# Minibinder design review: a VapC family toxin from Nostocales

The target is a VapC family toxin from a type II toxin-antitoxin system of Nostocales.

Target sequence: MAYLIDTNIILIIAQPHHPMCPESLNALATLRRKQETCYLTHQNLVEFWHSATRPVEKNGLGMSLIAAEAELEKLENFFPILPDIPEIYQHWKQIVIEYGVMGVNVHDARLVAVMFAHQITHLLTFNMSDFKRYGNKITPVHPNTLLI

Starting minibinder: SDGLLISIAEFLVEIAKQAREKPSKADLARIDFLLVHLGQDDDPEIRAKVKEIMDILEKIKAAPEPDKELYDEMIKLSKELLEMFRRRYRRRQ

This is the structural model for those sequences.
Amino acid sequence: MAYLIDTNIILIIAQPHHPMCPESLNALATLRRKQETCYLTHQNLVEFWHSATRPVEKNGLGMSLIAAEAELEKLENFFPILPDIPEIYQHWKQIVIEYGVMGVNVHDARLVAVMFAHQITHLLTFNMSDFKRYGNKITPVHPNTLLI
Amino acid sequence: SDGLLISIAEFLVEIAKQAREKPSKADLARIDFLLVHLGQDDDPEIRAKVKEIMDILEKIKAAPEPDKELYDEMIKLSKELLEMFRRRYRRRQ
Repeated sequence: MAYLIDTNIILIIAQPHHPMCPESLNALATLRRKQETCYLTHQNLVEFWHSATRPVEKNGLGMSLIAAEAELEKLENFFPILPDIPEIYQHWKQIVIEYGVMGVNVHDARLVAVMFAHQITHLLTFNMSDFKRYGNKITPVHPNTLLI
Repeated sequence: SDGLLISIAEFLVEIAKQAREKPSKADLARIDFLLVHLGQDDDPEIRAKVKEIMDILEKIKAAPEPDKELYDEMIKLSKELLEMFRRRYRRRQ
């Protein structure tokens, strides 16, 4: 099966002391051992950079530009990147109108649009409730269900 | 690219040294992920070296207390893996 990785997963693994870091890394390794491909999209990487470089007092990771660049390069090596294609915007527009998606939820809808455009059905995420409305079209997967 | 793989293997060695000094579940999980990643190499000698390191990692995880000798062996094998990538890179220059 093919998986899309939610941005919060890559933010968590960039924080060695985060309580969910071991679980996230174990889930990714489990999928890799099963030869199930885990993808990122450009949206994941942009959101990673934004949160990684924000100050800690504003709920960012407070990373230097050098550290953020090094982490981004590792992510690009670890995971294949799904391209941005025109169908993503068309799916996103259709999703937000059809499901009445408002405010900050539009960003999660855009990840779902990527999944539709690339025919990816599984999403690795801690935020199961945020994707519940899409549950007839995608399968959110919590890292703790992938315990070795 | 071989240059990026060298950087990842250097990262593996550094984390293995950190885990030896201050054992942590996060560091062992990261070592495991890096080994799974590096073990997808086309070179069977690389895959075999990765398997040796993974076998040591499993012993470290199974030990009731941190065993410094197992960590030292993991570091040694990780340095050997790093040198294998460096030699491959030099041969391609």

Every structure and binding outcome here comes from computational prediction, and none has been measured.

## Helix 2 of the binder

From what the model says, the first candidate, F33R+V36K, likely diminishes binding greatly relative to the starting design, our initial baseline. There, binder Phe33 rests against target Leu28, Ala29, Arg32, Phe78 and Phe79, while binder Val36 leans on target Arg32 and Arg33. The candidate has no reliable docked arrangement. Placing positive charges beside arginines and a hydrophobic patch is a plausible cause, though the two mutations cannot be judged separately.

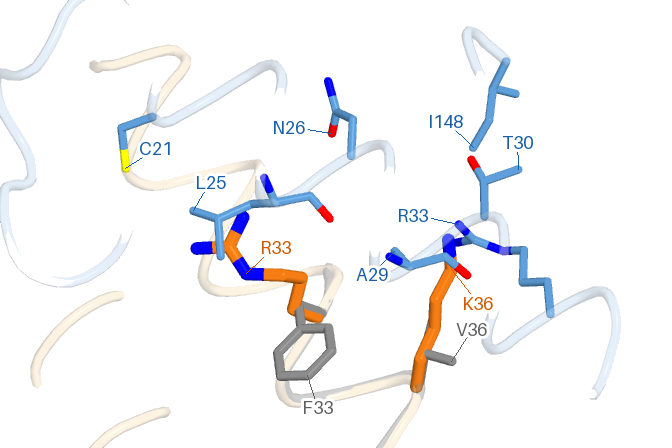
F33R+V36K overlaid on the baseline pose near target Leu25, Ala29 and Arg33, with old side chains gray, new ones orange and target residues blue. Each close-up shows one of several predicted models, with close polar atoms joined by dashes; the description keeps to bonds found in a majority of the models.

Think of R30D as a large downgrade to predicted binding. Binder Arg30 hydrogen-bonds to the backbone of target Ile13 and lies along target Leu25, but with aspartate the model cannot settle on a complex. A short, negatively charged side chain probably offers too little reach and too little nonpolar surface for this spot.

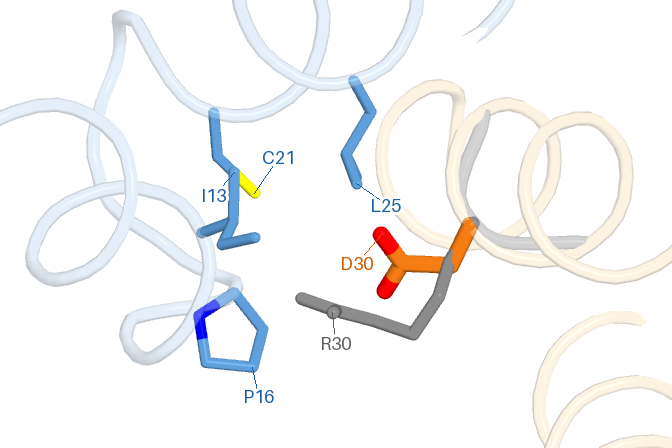
R30D overlaid on the baseline pose, with target Ile13, Pro16, Cys21 and Leu25.

For Q40E, the predicted outcome is a gain of affinity. Binder Gln40 simply rests against target Arg32, whereas glutamate forms a salt bridge with it. The two side chains are nearly the same shape, so the added charge is the likely source of the benefit. Q40E joins the baseline.

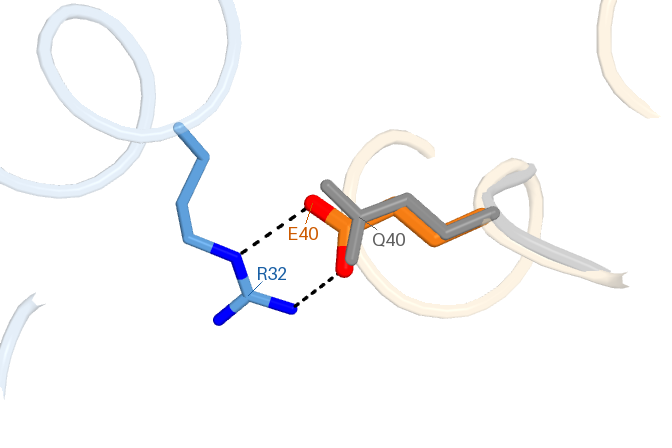
Q40E beside target Arg32.

## Helix 1 and the target's Asn77

Modelled binding with L4N worsens. Leu4, on the binder's first helix, sits against target Asn77, and asparagine keeps that contact while adding a hydrogen bond. Meanwhile, binder His37 loses both its hydrogen bond and its packing with Asn77. The new bond may therefore only displace an existing interaction, and the baseline keeps leucine.

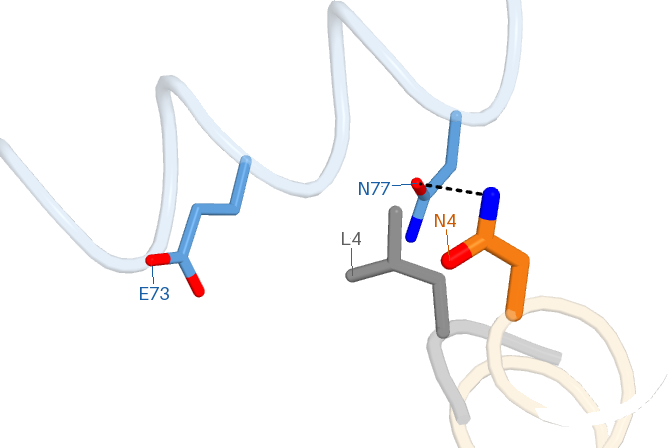
L4N with target Glu73 and Asn77.

## The target's helical face from Pro22 to Arg33

According to the model, V36T likely diminishes binding. Binder Val36 packs against both Arg32 and Arg33 of the target. Threonine stays on Arg32 but trades the packing on Arg33 for a hydrogen bond. Arginine has a hydrocarbon stem beneath its charged tip, and covering that stem with a methyl group appears to be worth more here than a polar contact. Valine stays.

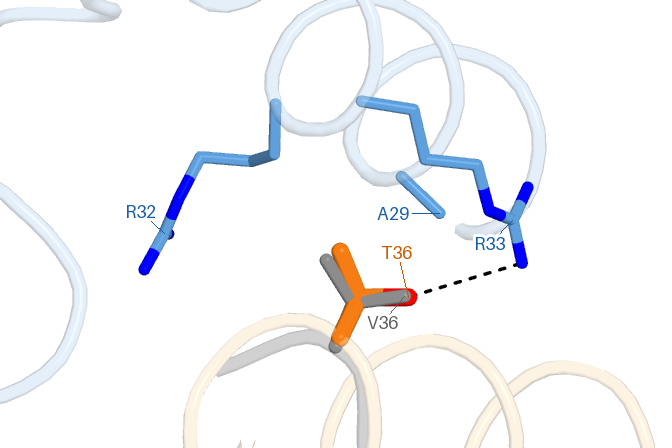
V36T with target Ala29, Arg32 and Arg33.

Consider D32Y a severe downgrade to expected binding. Binder Asp32 forms a salt bridge with target Arg33, and the tyrosine candidate yields no trustworthy complex. The mutation removes the complementary charge and introduces a bulky ring, either of which could be responsible. The baseline keeps aspartate.

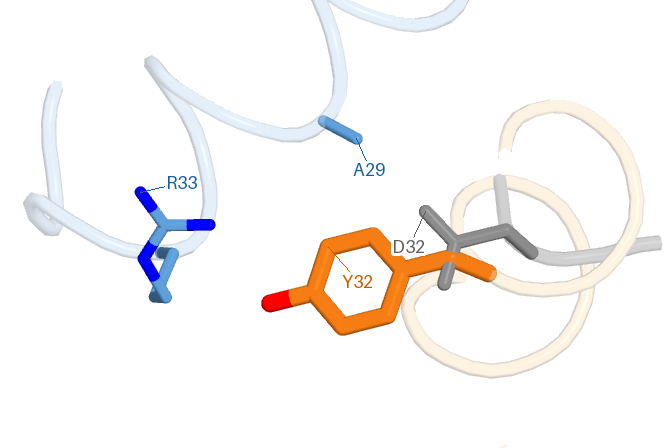
D32Y near target Ala29 and Arg33.

With A29F, the prediction is a large loss of affinity. The binder's Ala29 nestles against target Pro22 and Leu25, and once it becomes phenylalanine the model finds no convincing way to dock the binder. The helices probably approach too closely here to admit a ring, so alanine remains.

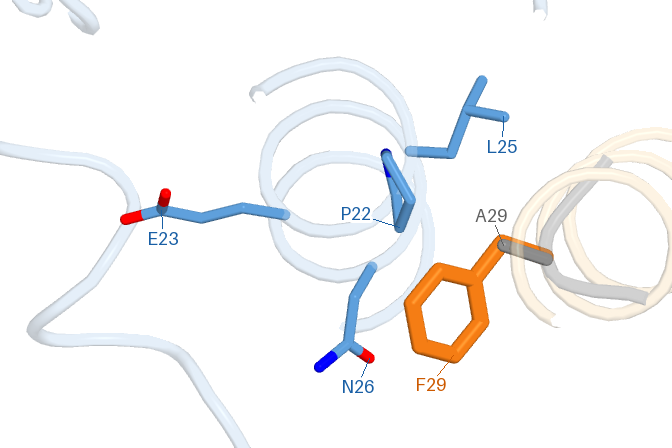
A29F with target Pro22, Glu23, Leu25 and Asn26.

Predicted binding with M54Y weakens. Met54, on the binder's third helix, only grazes target Arg33, while tyrosine packs against it. The contacts do not explain why this fares worse, but they do show that more contact is no guarantee of a better design. The baseline is unchanged.

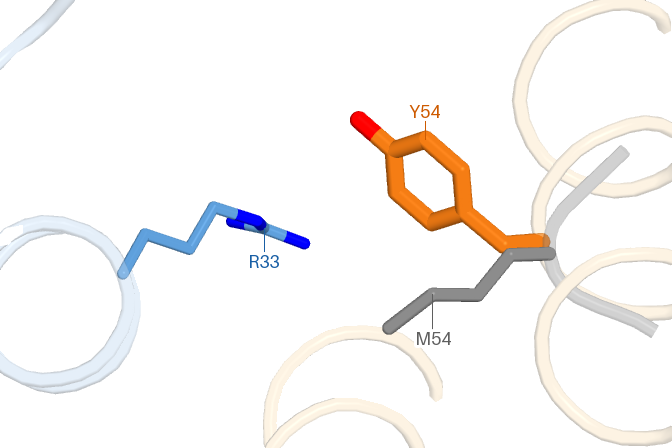
M54Y beside target Arg33.

## Binder positions facing Lys74, Phe78 and their neighbors

From what the model says, F11Y+M54L likely enhances binding. On helix 1, binder Tyr11 lies against target Lys74 just as phenylalanine does, and binder Leu54, like methionine, hardly reaches target Arg33. The contacts offer no clear explanation. Tyrosine's hydroxyl might suit a partly exposed site, or leucine might steady the binder's fold, but neither mutation is tested alone. Both enter the baseline.

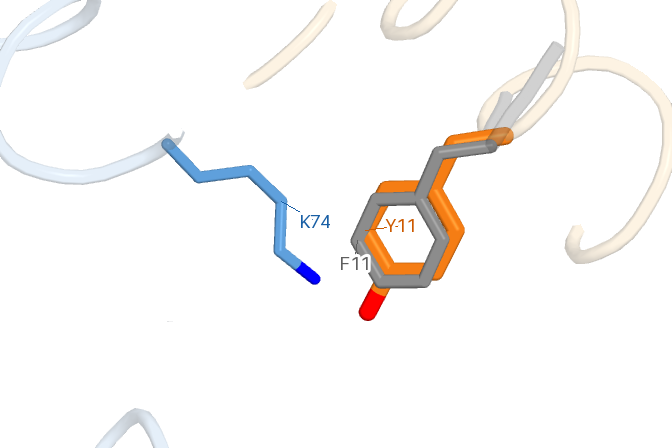
The F11Y mutation of F11Y+M54L, beside target Lys74.

Think of Y11R+V36A as a major downgrade to modelled binding. Binder Arg11 gives up tyrosine's contact with target Lys74 and finds no lasting partner, while binder Ala36 still touches target Arg32 but no longer Arg33. The interface also loosens elsewhere: binder Ile8, Ala26 and Phe33 lose contact with target Asn77, Pro22 and Ala29, respectively. Charge repulsion at position 11 and lost bulk at 36 may both contribute. Neither mutation is kept.

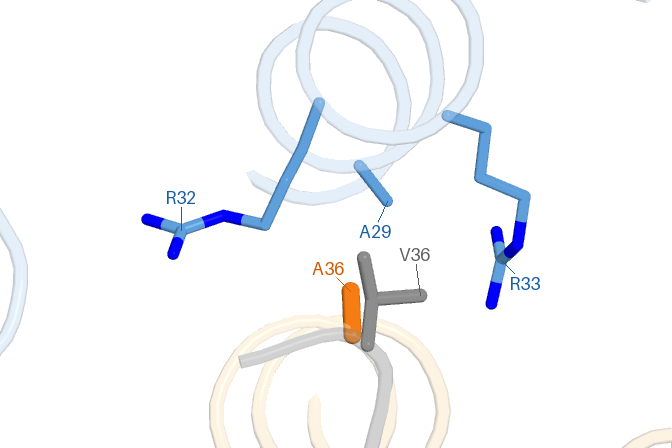
The V36A mutation of Y11R+V36A, with target Ala29, Arg32 and Arg33.

For R30P+F33L, the predicted outcome is a steep loss of affinity. In the baseline, binder Arg30 reaches target Ile13 and Leu25, and binder Phe33 spans target Leu25, Leu28, Ala29, Phe78 and Phe79. The candidate has no dependable bound structure. Proline tends to disrupt a helix, and leucine fills less space than phenylalanine, but their shares of the damage are unknown. The baseline stands.

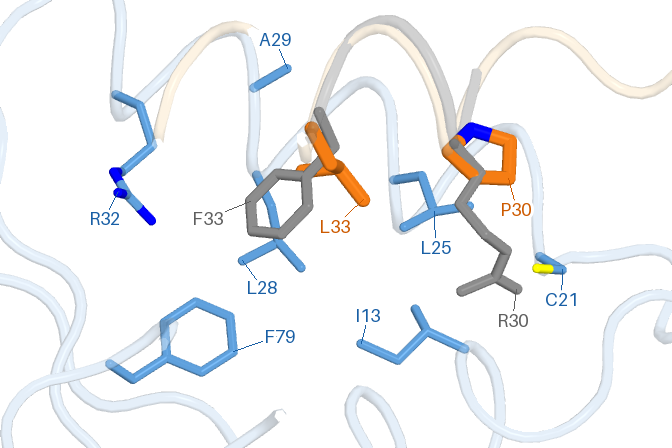
R30P+F33L overlaid on the baseline pose, with target residues including Ile13, Leu25, Leu28 and Phe79.

Computed binding with H37I improves. Binder His37 hydrogen-bonds to target Arg32 and Asn77 and packs against Asn77 and Phe78. Isoleucine gives up the hydrogen bonds and settles against Arg32 and Phe78, which suggests that a nonpolar fit matters more at this position.

Other contacts shift with it. Binder Tyr11 gains target Phe78, and binder Lys25 and Ala26 gain target Pro22 and Cys21, respectively. Binder Leu4 slips from target Asn77, and binder Phe33 from target Leu25. Some of the benefit may come from this reseating, and H37I is carried forward.

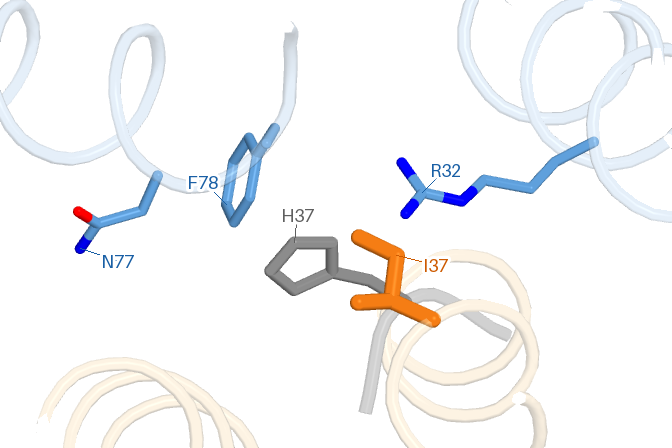
H37I with target Arg32, Asn77 and Phe78.

## Along helix 2, from the target's Pro16 to Arg32

The model indicates that A26Y likely diminishes binding. Binder Ala26 tucks against target Pro16, Cys21 and Pro22. Tyrosine keeps the prolines and reaches target His17, but loses Cys21. Binder Lys25 also leaves target Pro22, although binder Phe33 regains target Leu25. The ring may be propping this end of the helix away from the target, and the baseline retains alanine.

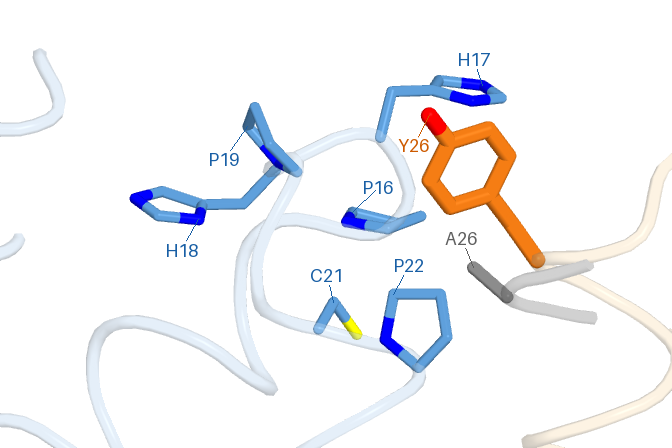
A26Y with target Pro16, His17, Cys21 and Pro22.

Regard E40A as a downgrade to predicted binding. Binder Glu40 both packs against target Arg32 and forms a salt bridge with it, whereas alanine makes no consistent contact with the target. Together with Q40E, this suggests that the position benefits from a side chain that can reach the arginine and complement its charge. Glutamate stays.

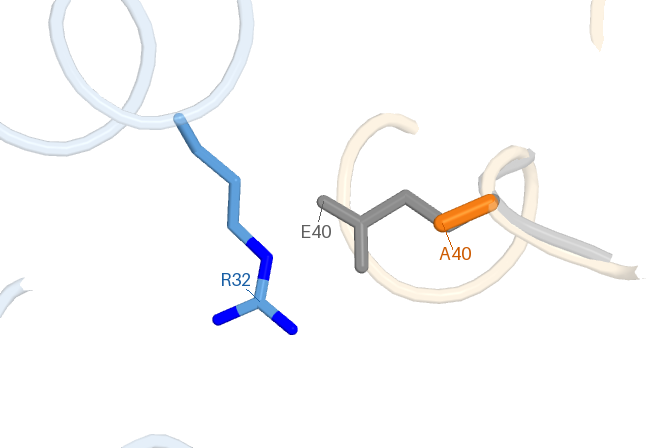
E40A beside target Arg32.

For R30M, the prediction is essentially no change in affinity. Methionine loses binder Arg30's hydrogen bond to the target's Ile13 backbone, but keeps target Leu25 and adds packing against target Phe78. Binder Tyr11 also picks up a hydrogen bond to target Lys74. The backbone bond thus appears replaceable, and the contrast with R30D points to a long side chain with a nonpolar stretch as the shared requirement. With no clear advantage to switching, the baseline keeps arginine.

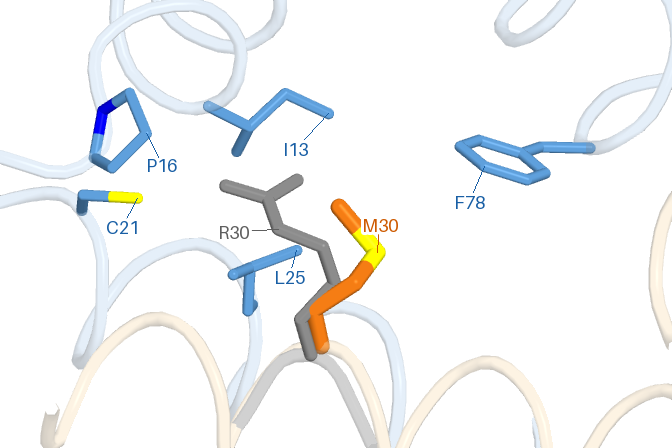
R30M with target Ile13, Pro16, Cys21, Leu25 and Phe78.

Expected binding with F33V worsens sharply. Binder Phe33 covers target Leu28, Ala29, Phe78 and Phe79, and with valine the model no longer places the binder reliably. Unlike the earlier candidates at this position, this one changes nothing else. Being hydrophobic is evidently not enough: valine is probably too small to span the patch, and its branching also suits a helix less well. Phenylalanine is retained.

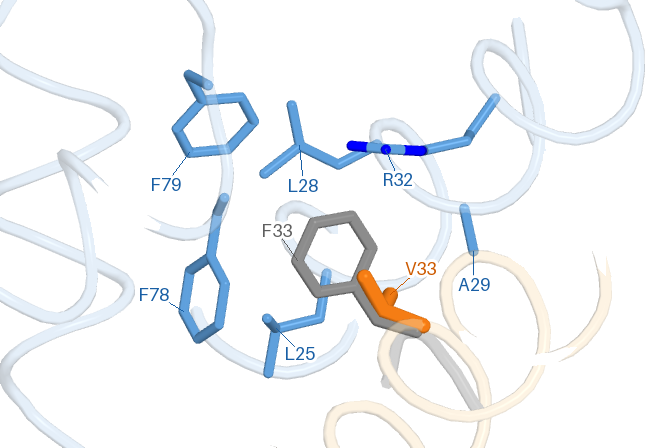
F33V overlaid on the baseline pose, with target Leu25, Leu28, Ala29, Arg32, Phe78 and Phe79.

## Helix 1 at the edge of the site

From what the model says, L4K likely enhances binding. In the current baseline, binder Leu4 only brushes target Asn77, and lysine restores packing against it. Target Glu76 is nearby and could favor a positive charge, but no salt bridge appears. Since L4N fares worse, albeit with His37 still in the binder, lysine's reach is a likelier explanation than polarity alone. L4K joins the baseline.

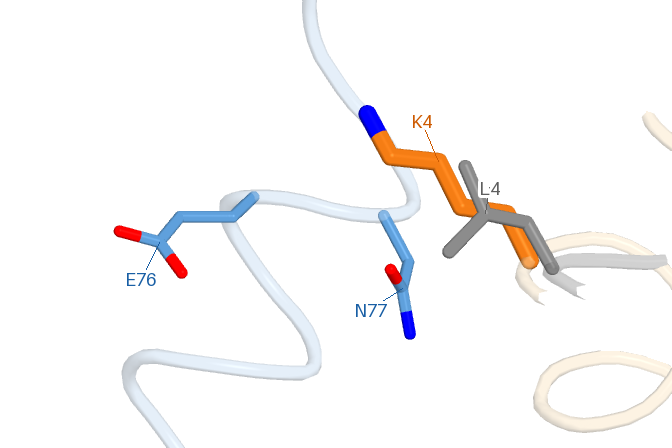
L4K with target Glu76 and Asn77.

## The resulting design and what the target favors

The best design overall carries L4K+F11Y+H37I+Q40E+M54L. It is predicted to bind far better than the starting minibinder, and its interface is modelled with confidence.

Final sequence: SDGKLISIAEYLVEIAKQAREKPSKADLARIDFLLVILGEDDDPEIRAKVKEILDILEKIKAAPEPDKELYDEMIKLSKELLEMFRRRYRRRQ

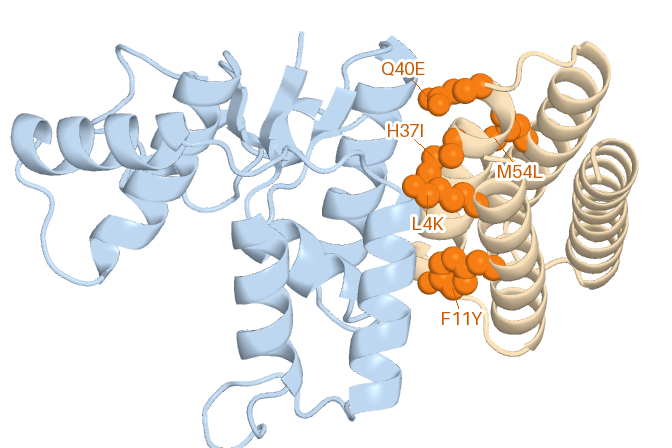
The final complex, with the target pale blue, the binder pale orange and side chains that differ from the start shown as orange spheres.

The predictions favor a binder whose second helix carries most of the interface. At its center, binder position 33 wants a large aromatic side chain over target Leu28, Ala29, Phe78 and Phe79. Binder Leu34 and Ile37 extend the nonpolar cover of target Phe78, with isoleucine preferred to a hydrogen-bonding histidine at 37. Position 30 accepts a long side chain, arginine or methionine, along target Leu25. Positions 26 and 29 do best as alanine, close against the surface around target Pro22.

The target's arginines appear to want both charge and packing. The model favors binder Asp32 paired with target Arg33, binder Glu40 paired with target Arg32, and a nonpolar binder Val36 against both.

Helix 1 supports this core with Lys4 on target Asn77, the untested Ile8 on Asn77 and Phe78, and an aromatic at position 11 on target Lys74 and Phe78. Binder position 54 is peripheral, and its leucine is supported only in combination with Tyr11.

In the binder, the predictions argue against rings at 26 and 29, tyrosine at 32 or 54, a smaller side chain at 33, aspartate at 30 and the loss of the acid at 40. Proline at 30, positive charges at 11, 33 and 36, and alanine at 36 are also suspect, though each appears only in a paired mutation. An extra hydrogen bond is not in itself a reason to mutate: asparagine at 4 and threonine at 36 each form one, and both lower predicted binding.